# Designing a minibinder against RelE

The target is the bacterial addiction module toxin RelE: MKVIVRAKAKDDIDDLFAWIAKDNSTVAIKMVVNVHAHINRLETDGLAHMGHAGTVAGTLELVVYPYIIVYKVYERREIVIISVVHGARNR

The starting binder is: MKLKIKLKLEGKSEEEIKEELKKAGKKLAEELFEKGEYSLSESLSEAVKKLKELLKKQNGVDSEDNWKVFLVSFAERYFELLKEKEKR

Structure prediction before any mutation:
Amino acid sequence: MKVIVRAKAKDDIDDLFAWIAKDNSTVAIKMVVNVHAHINRLETDGLAHMGHAGTVAGTLELVVYPYIIVYKVYERREIVIISVVHGARNR
Amino acid sequence: MKLKIKLKLEGKSEEEIKEELKKAGKKLAEELFEKGEYSLSESLSEAVKKLKELLKKQNGVDSEDNWKVFLVSFAERYFELLKEKEKR
């Protein structure tokens, strides 16, 4: 599987880092590393669909508490990371 | 310039392995920072790809703990470099 991270998702990850880092950069670093580790697991054969069906048709959601990775799997063995949102926010 | 880091982890203790991963993470952060102006998250995406390559040849060391040791060390160093650049 090939993972493509859209610009919005990159911005979302940078934003969550900046938000957490205001209080604790070590926690912020660990969270961003954890998000990237979960994105990487999606590349593993058989794990691309481990997320649950998203609120937007055709998307999947992988929870990395308290955040949600929103992504879509394409037939060309591509995974597109669309956004990373906080689970308490309206989507 | 190409990334030149290597890992020699065979026969080492868990503590030695973690120390090597910390050193490699810092070195990769410095090398990648010189190559481009990436955000922290973009640089981590590249670091994950490189770590996969490095660990393919290292049986038994691709644990979640070892991944985190490398990537946290990478991210800490990369963030330091970004902060230094902002002050310039």
């Amino acid at each position: 599987m090939k993972v493509i991270v859209r610009a919005k998702a990159k911005d979302d990850i940078d934003d969550l880092f900046a938000w957490i880092a205001k209080d604790n950069s070590t926690v912020a670093i660990k969270m961003v590393v954890n998000v990237h580790a979960h994105i990487n697991r999606l590349e593993t054969d058989g794990l691309a669909h481990m997320g649950h069906a998203g609120t937007v048709a055709g998307t999947l959601e992988l929870v990395v508490y308290p955040y949600i990775i929103v992504y879509k799997v394409y037939e060309r063995r591509e995974i597109v990371i669309i956004s990373v949102v906080h689970g308490a926010r309206n989507r | 310039m190409k990334l030149k880091i290597k890992l020699k982890l065979e026969g080492k203790s868990e503590e030695e392995i973690k120390e090597e991963l910390k050193k490699a993470g810092k070195k990769l952060a410095e090398e990648l920072f010189e190559k481009g102006e990436y955000s922290l998250s973009e640089s981590l995406s590249e670091a994950v790809k490189k770590l996969k390559e490095l660990l393919k040849k290292q049986n038994g060391v691709d644990s979640e703990d070892n991944w985190k040791v490398f990537l946290v060390s990478f991210a800490e160093r990369y963030f330091e470099l970004l902060k230094e650049k902002e002050k310039r």

All structures here are modeled, so read every effect on binding as a prediction, not a measurement.

## Helix 2 and the neighboring helix 3

Compared with the starting design, does L40K+L44F improve predicted binding?

Prediction: No, binding declines sharply. In the starting binder, Leu40 rests on the target's Phe17, and Leu44 on its Val32, Val33 and His36, both from helix 2. The variant has no reliable bound pose. A charge beside Phe17 or a rigid ring at position 44 could each be a poor fit, but the trial cannot separate them.

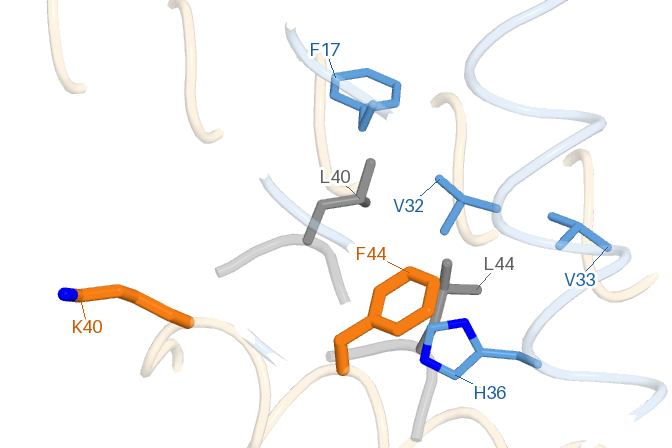
L40K+L44F laid onto the earlier pose near Phe17, Val32, Val33 and His36, with old side chains gray, new ones orange and target residues blue. In every panel, a dashed line is a polar contact in that particular model; some don't hold up in repeat predictions, and the text doesn't count them.

Is W67P+A75T expected to be harmful or helpful?

Prediction: Neither, apparently. On binder helix 3, Pro67 gives up the contact Trp67 makes with the target's Asn40, while Thr75 sits against its Ile29 as alanine does. The tryptophan contact may be dispensable, although proline usually strains a helix. The starting binder remains the working design.

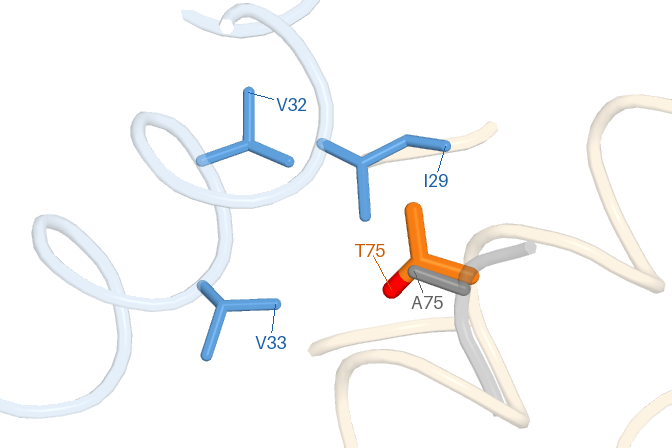
A75T beside the target's Ile29, Val32 and Val33.

Does L44A+V72A raise the binder's predicted affinity?

Prediction: No, affinity drops steeply. Binder Leu44 and Val72 meet the target's Val33 from different helices, and with both cut back to alanine the model cannot place the binder with confidence. Short side chains probably leave this hydrophobic patch poorly covered.

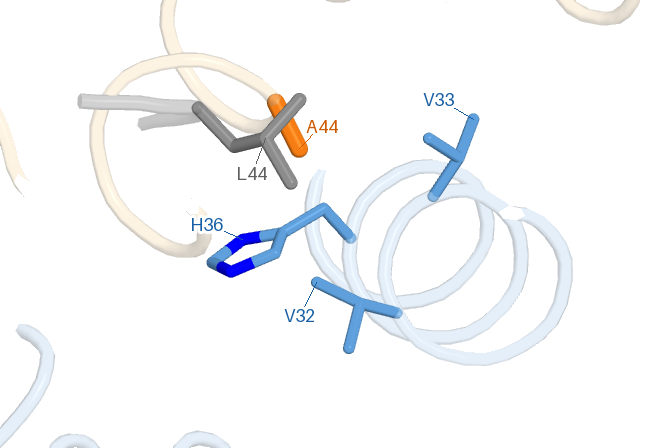
L44A with the target's Val32, Val33 and His36.

Does the L44A+S45G+E76S version bind better than the working design in the model?

Prediction: No, it binds much more weakly. Besides shortening Leu44, these mutations remove the Ser45 hydroxyl that bonds to the target's His36 and trim Glu76, which lies against its Ile29. No dependable pose emerges. Ala44 is shared with the previous trial, which suggests that this position needs bulk, though glycine may also loosen helix 2.

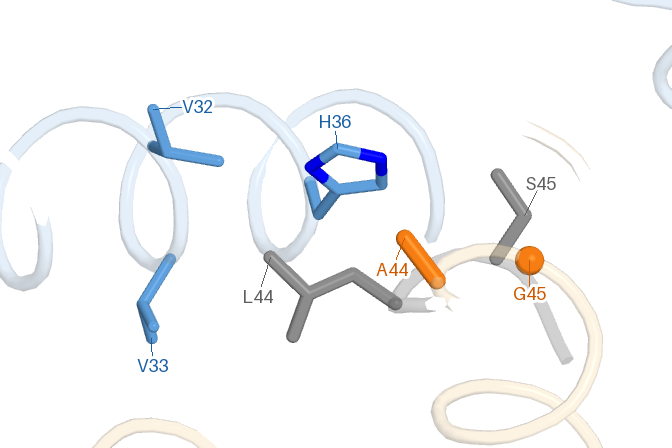
L44A+S45G laid onto the earlier pose, with the target's Val32, Val33 and His36.

## Contacts around Glu43 and Ile29

Would K52E+A75G help or harm the modeled interaction?

Prediction: Harm it, apparently. Binder Lys52, on helix 2, hydrogen-bonds to the target's Asn40 and forms a salt bridge with its Glu43. Glu52 instead puts two negative charges close together, while Gly75 hardly reaches Ile29. Hydrogen bonds from binder Ser39, Ser41 and Ser45 disappear too. Repulsion and thinner packing may both contribute.

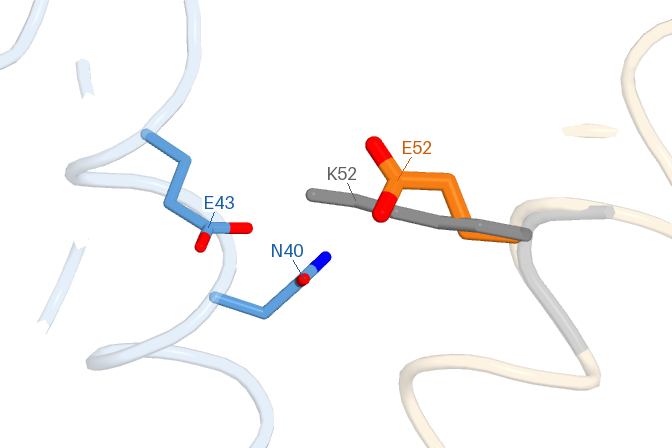
K52E near the target's Asn40 and Glu43.

Is computed affinity higher with E42A+K52S+A75S?

Prediction: No, it is far lower, and the binder's placement becomes uncertain. Alanine shortens Glu42, which leans on the target's Lys10. Serine at 52 cannot form the salt bridge to Glu43, and serine at 75 brings a hydroxyl to the nonpolar Ile29. With three sites altered, no single mutation can be blamed.

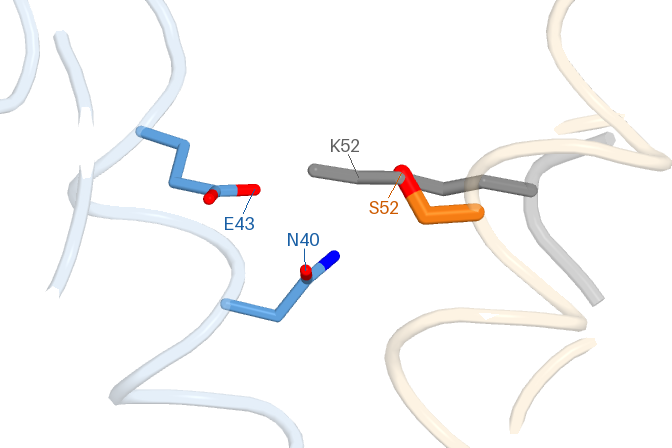
K52S with the target's Asn40 and Glu43.

Against the working design, does S39E+A75N improve predicted binding?

Prediction: No, binding falls a long way, with no trustworthy pose. Ser39, in a binder loop, hydrogen-bonds to the target's Asp14, so glutamate there would plausibly be repelled. Asn75 also offers a polar amide to Ile29, where alanine presents a simple methyl group.

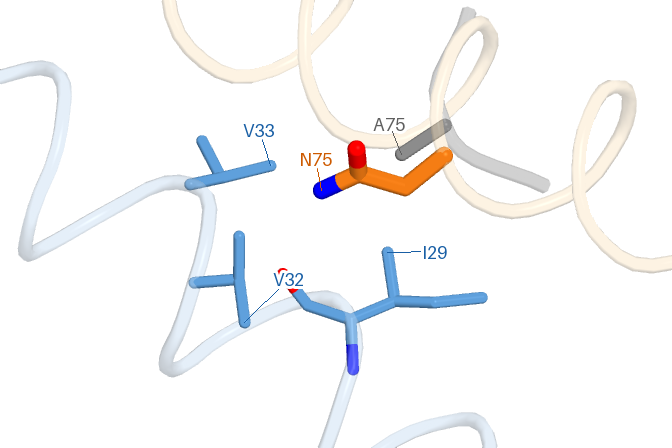
A75N laid onto the earlier pose beside the target's Ile29, Val32 and Val33.

## Packing near Asn40 and Phe17

Is V48M+K49R harmful or helpful in the model?

Prediction: Helpful, apparently. On binder helix 2, Met48 keeps valine's contact with the target's Asn40, and Lys52 now packs against that residue as well. Neither lysine nor arginine at 49 holds a lasting target contact. The longer, flexible methionine may fit this spot better, though its effect is not isolated. Both mutations enter the working design.

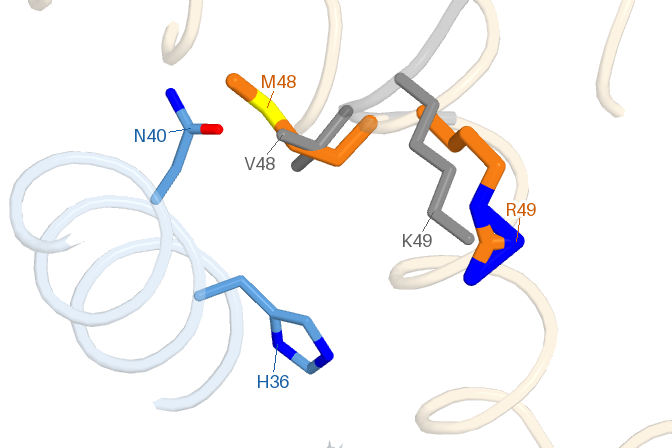
V48M+K49R near the target's His36 and Asn40.

Does V72A+E76V+F79M increase the expected affinity?

Prediction: No, affinity drops. All three mutations lie on binder helix 3. Ala72 only grazes the target's Val33, and Val76 only grazes Ile29. Met79 keeps phenylalanine's contacts with Phe17 and Ile29 but loses Ser25. Binder Trp67 and Lys68 pick up contacts with Arg41 and Ala37, respectively, which seem not to make up for the sparser packing.

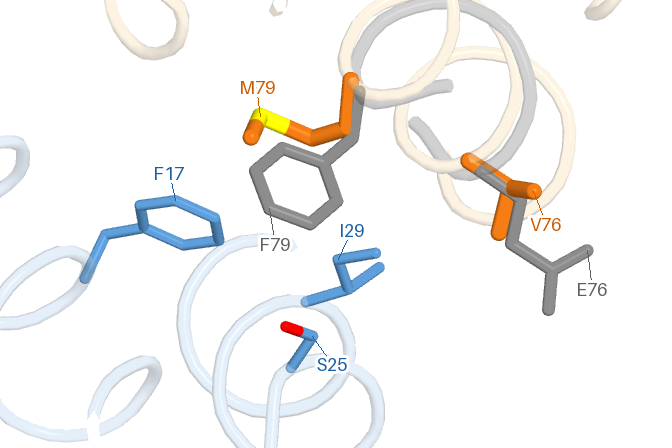
E76V+F79M with the target's Phe17, Ser25 and Ile29.

## Polar contacts along the target helices

Does the E46K+K52R+E64P version improve on the working design's predicted binding?

Prediction: No, binding declines. Binder position 46 has no persistent target contact either way, and Arg52 preserves the bonds to the target's Asn40 and Glu43. Pro64, however, loses the salt bridge Glu64 makes with the target's Arg41, and binder Ala75 slips off Ile29. The proline in helix 3 is a plausible cause, but an unproven one.

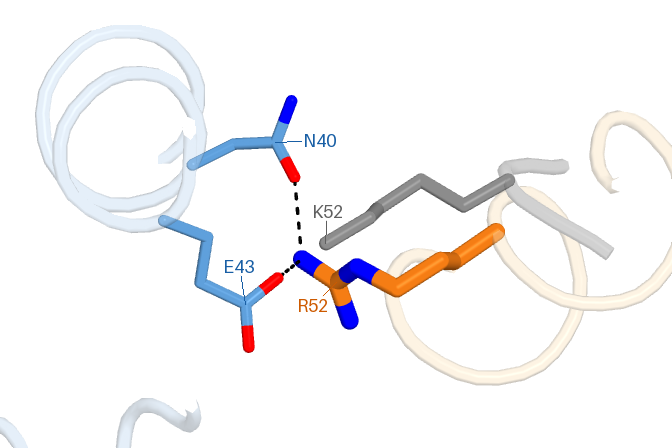
K52R beside the target's Asn40 and Glu43.

Is S41N+K68E+L71F predicted to help or harm?

Prediction: Harm, apparently, and severely. Binder Ser41 tucks against the target's Ile13, with a backbone hydrogen bond to His36. Lys68 lies on Val33 and bonds to Asn34, and Leu71 also touches Val33. The variant finds no convincing pose. Larger side chains at 41 and 71 could crowd the interface, and the charge reversal at 68 may add to the loss.

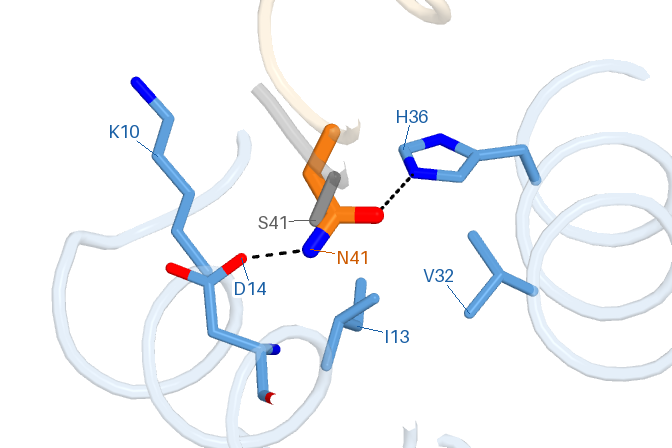
S41N among the target's Lys10, Ile13, Asp14, Val32 and His36.

## The surface around His36

Does L44M+S45L+V72T improve the modeled affinity?

Prediction: Yes, affinity improves greatly. Binder Met44 covers the target's Val32 and His36, as leucine does. Leu45 trades serine's hydrogen bond to His36 for packing against Val5, Lys10 and His36. Thr72 merely brushes Ile29 and Val33, where valine presses on Val33. Binder Ser41 now touches Lys10 and swaps its backbone bond to His36 for a side-chain one, while Lys68 gains Ala37.

The broader nonpolar contact at 45 is the likeliest explanation, since leucine can cover both a valine and the hydrocarbon stem of a lysine. The mutations are not tested separately, and all three join the working design.

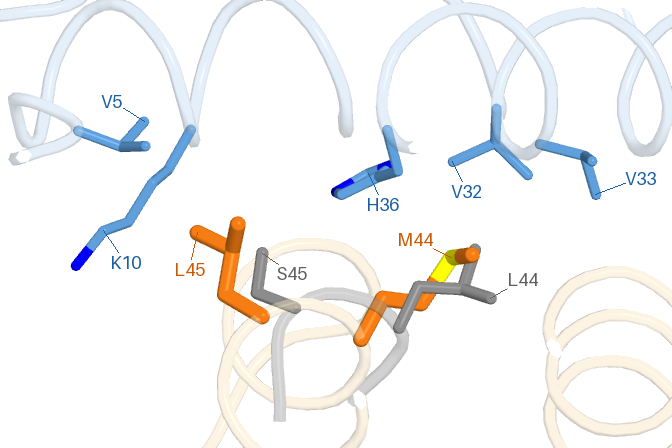
L44M+S45L with the target's Val5, Lys10, Val32, Val33 and His36.

Relative to this new working design, does K52R+E76K strengthen predicted binding?

Prediction: No, binding is on a par. Binder Arg52 retains the hydrogen bond to the target's Asn40 and the salt bridge to Glu43. Lys76 lies on Ile29 as glutamate does, suggesting that the length of this side chain matters more than its charge. Neither mutation is kept.

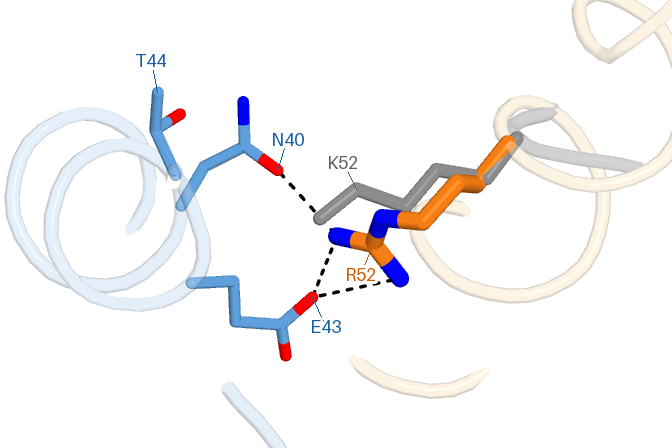
K52R near the target's Asn40, Glu43 and Thr44.

## Helix 3 and the edges of the interface

Should L71Q+F74A+E76K be expected to harm or help?

Prediction: Harm, apparently, by a wide margin. Binder Leu71 spans the target's Val33, His36 and Ala37, whereas the polar Gln71 keeps only Val33. Binder Ser41 shifts its bonding from His36 to Lys10 and Asp14, and Lys68 leaves Ala37. Lys76 still meets Ile29 and is tolerated in the previous trial, so suspicion falls on the other two mutations. Phe74 has no regular target contact, but may support the binder's own fold.

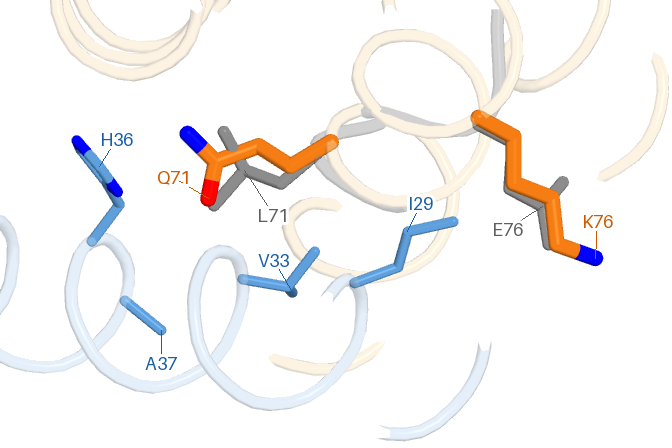
L71Q+E76K with the target's Ile29, Val33, His36 and Ala37.

Does K52R+Y78F give a higher computed affinity?

Prediction: No, affinity is steady. Binder Arg52 again bonds to the target's Asn40 and Glu43, and position 78 makes no sustained target contact with or without its hydroxyl. Binder Leu40 and Met44 add contacts while Phe79 loses Ala21, with no clear net effect. Lysine and arginine look interchangeable at 52, and the working design stays as it is.

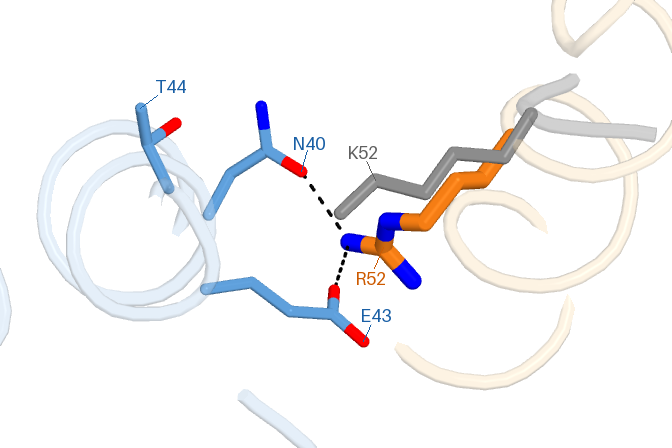
K52R with the target's Asn40, Glu43 and Thr44.

Does the E42D+K68R+F79L version outdo the working design in predicted binding?

Prediction: No, the two are about level. Binder Asp42 adds a salt bridge to the target's Lys10. Arg68 keeps Ala37 and exchanges packing on Val33 for a hydrogen bond to Asn34. Leu79 holds Phe17 and Ser25, touching Ile29 in place of Ala21. Binder Glu64 and Lys83 also bond to Arg41 and Ser25. These extra polar contacts may gain little because water competes for the same groups. The mutations are not carried forward.

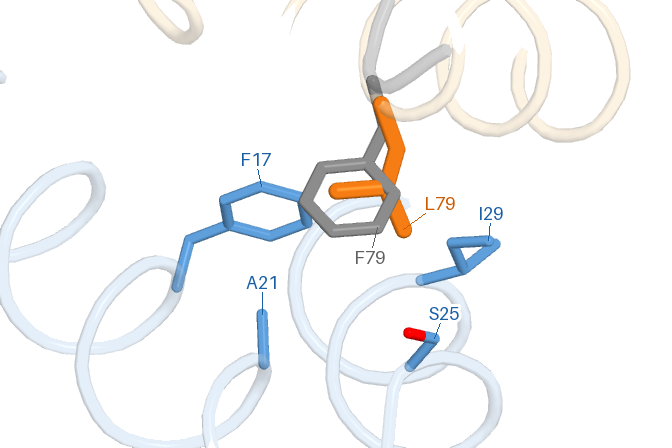
F79L beside the target's Phe17, Ala21, Ser25 and Ile29.

In the model, is L40S+T72V harmful or helpful?

Prediction: Harmful, apparently, and very much so, leaving no credible pose. Ser40 replaces the binder leucine that covers the target's Phe17, while Val72 replaces a threonine that makes only glancing contact. Valine at 72 is compatible with a bound pose in earlier designs, so the loss of hydrophobic bulk at 40 is the more probable cause.

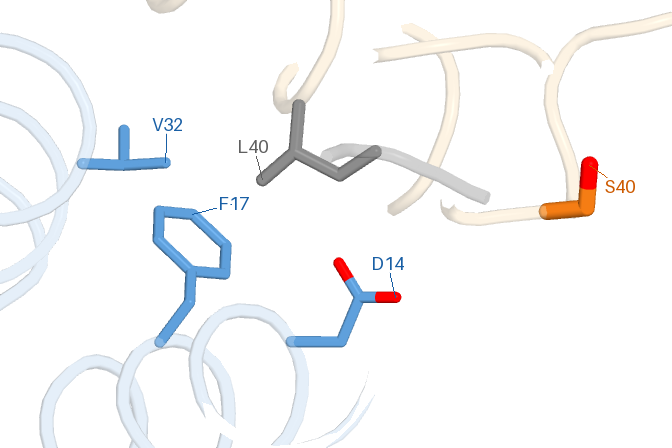
L40S laid onto the earlier pose near the target's Asp14, Phe17 and Val32.

Does E42K+T72D lift the expected affinity?

Prediction: No, affinity drops. Binder Lys42 still packs against the target's Lys10, but now pairs like charges. Asp72 loses threonine's light touch on Ile29 and places a carboxylate by the nonpolar Val33. Either mismatch could outweigh the contacts that binder Leu40 and Phe79 gain.

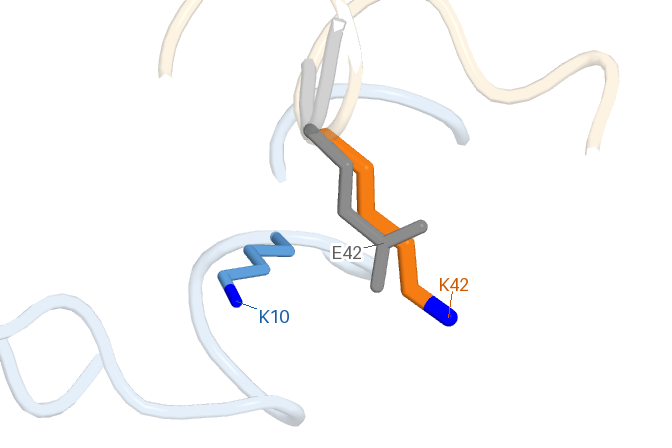
E42K next to the target's Lys10.

## What RelE asks of a binder

The best design overall carries L44M+S45L+V48M+K49R+V72T and is predicted to bind far better than the starting binder, with a confidently modeled interface.

Its sequence is: MKLKIKLKLEGKSEEEIKEELKKAGKKLAEELFEKGEYSLSESMLEAMRKLKELLKKQNGVDSEDNWKVFLTSFAERYFELLKEKEKR

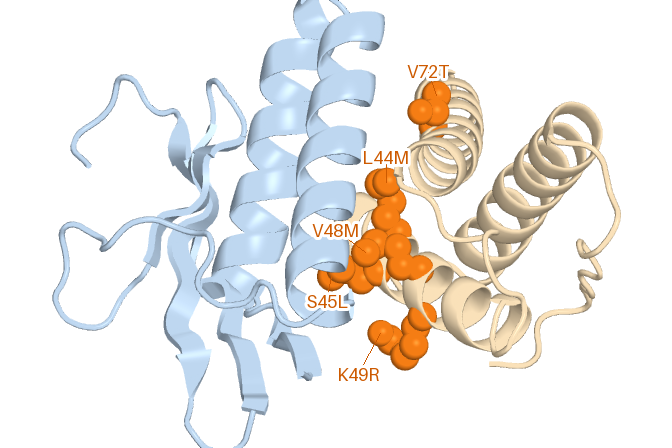
The final complex, with the target pale blue, the binder pale orange and side chains that differ from the start shown as orange spheres.

The predictions favor broad hydrophobic coverage from binder helices 2 and 3. Leu40 and Phe79 cover the target's Phe17, with leucine apparently acceptable at 79. Met44 and Leu71 cover the stretch from Val32 to Ala37, Leu45 reaches Val5, Lys10 and His36, and Met48 lies on His36 and Asn40. A long side chain of either charge seems to suit position 76, against Ile29.

Around this core, they favor small serines at binder positions 39 and 41, near the target's Asp14, an acidic residue at 42 beside Lys10, and lysine or arginine at 52 for Asn40 and Glu43.

They disfavor small or polar replacements for the hydrophobic side chains at 40, 44 and 71, a negative charge beside Val33, and like charges facing the target's Lys10, Asp14 or Glu43. Because every trial combines mutations, each of these preferences remains an inference.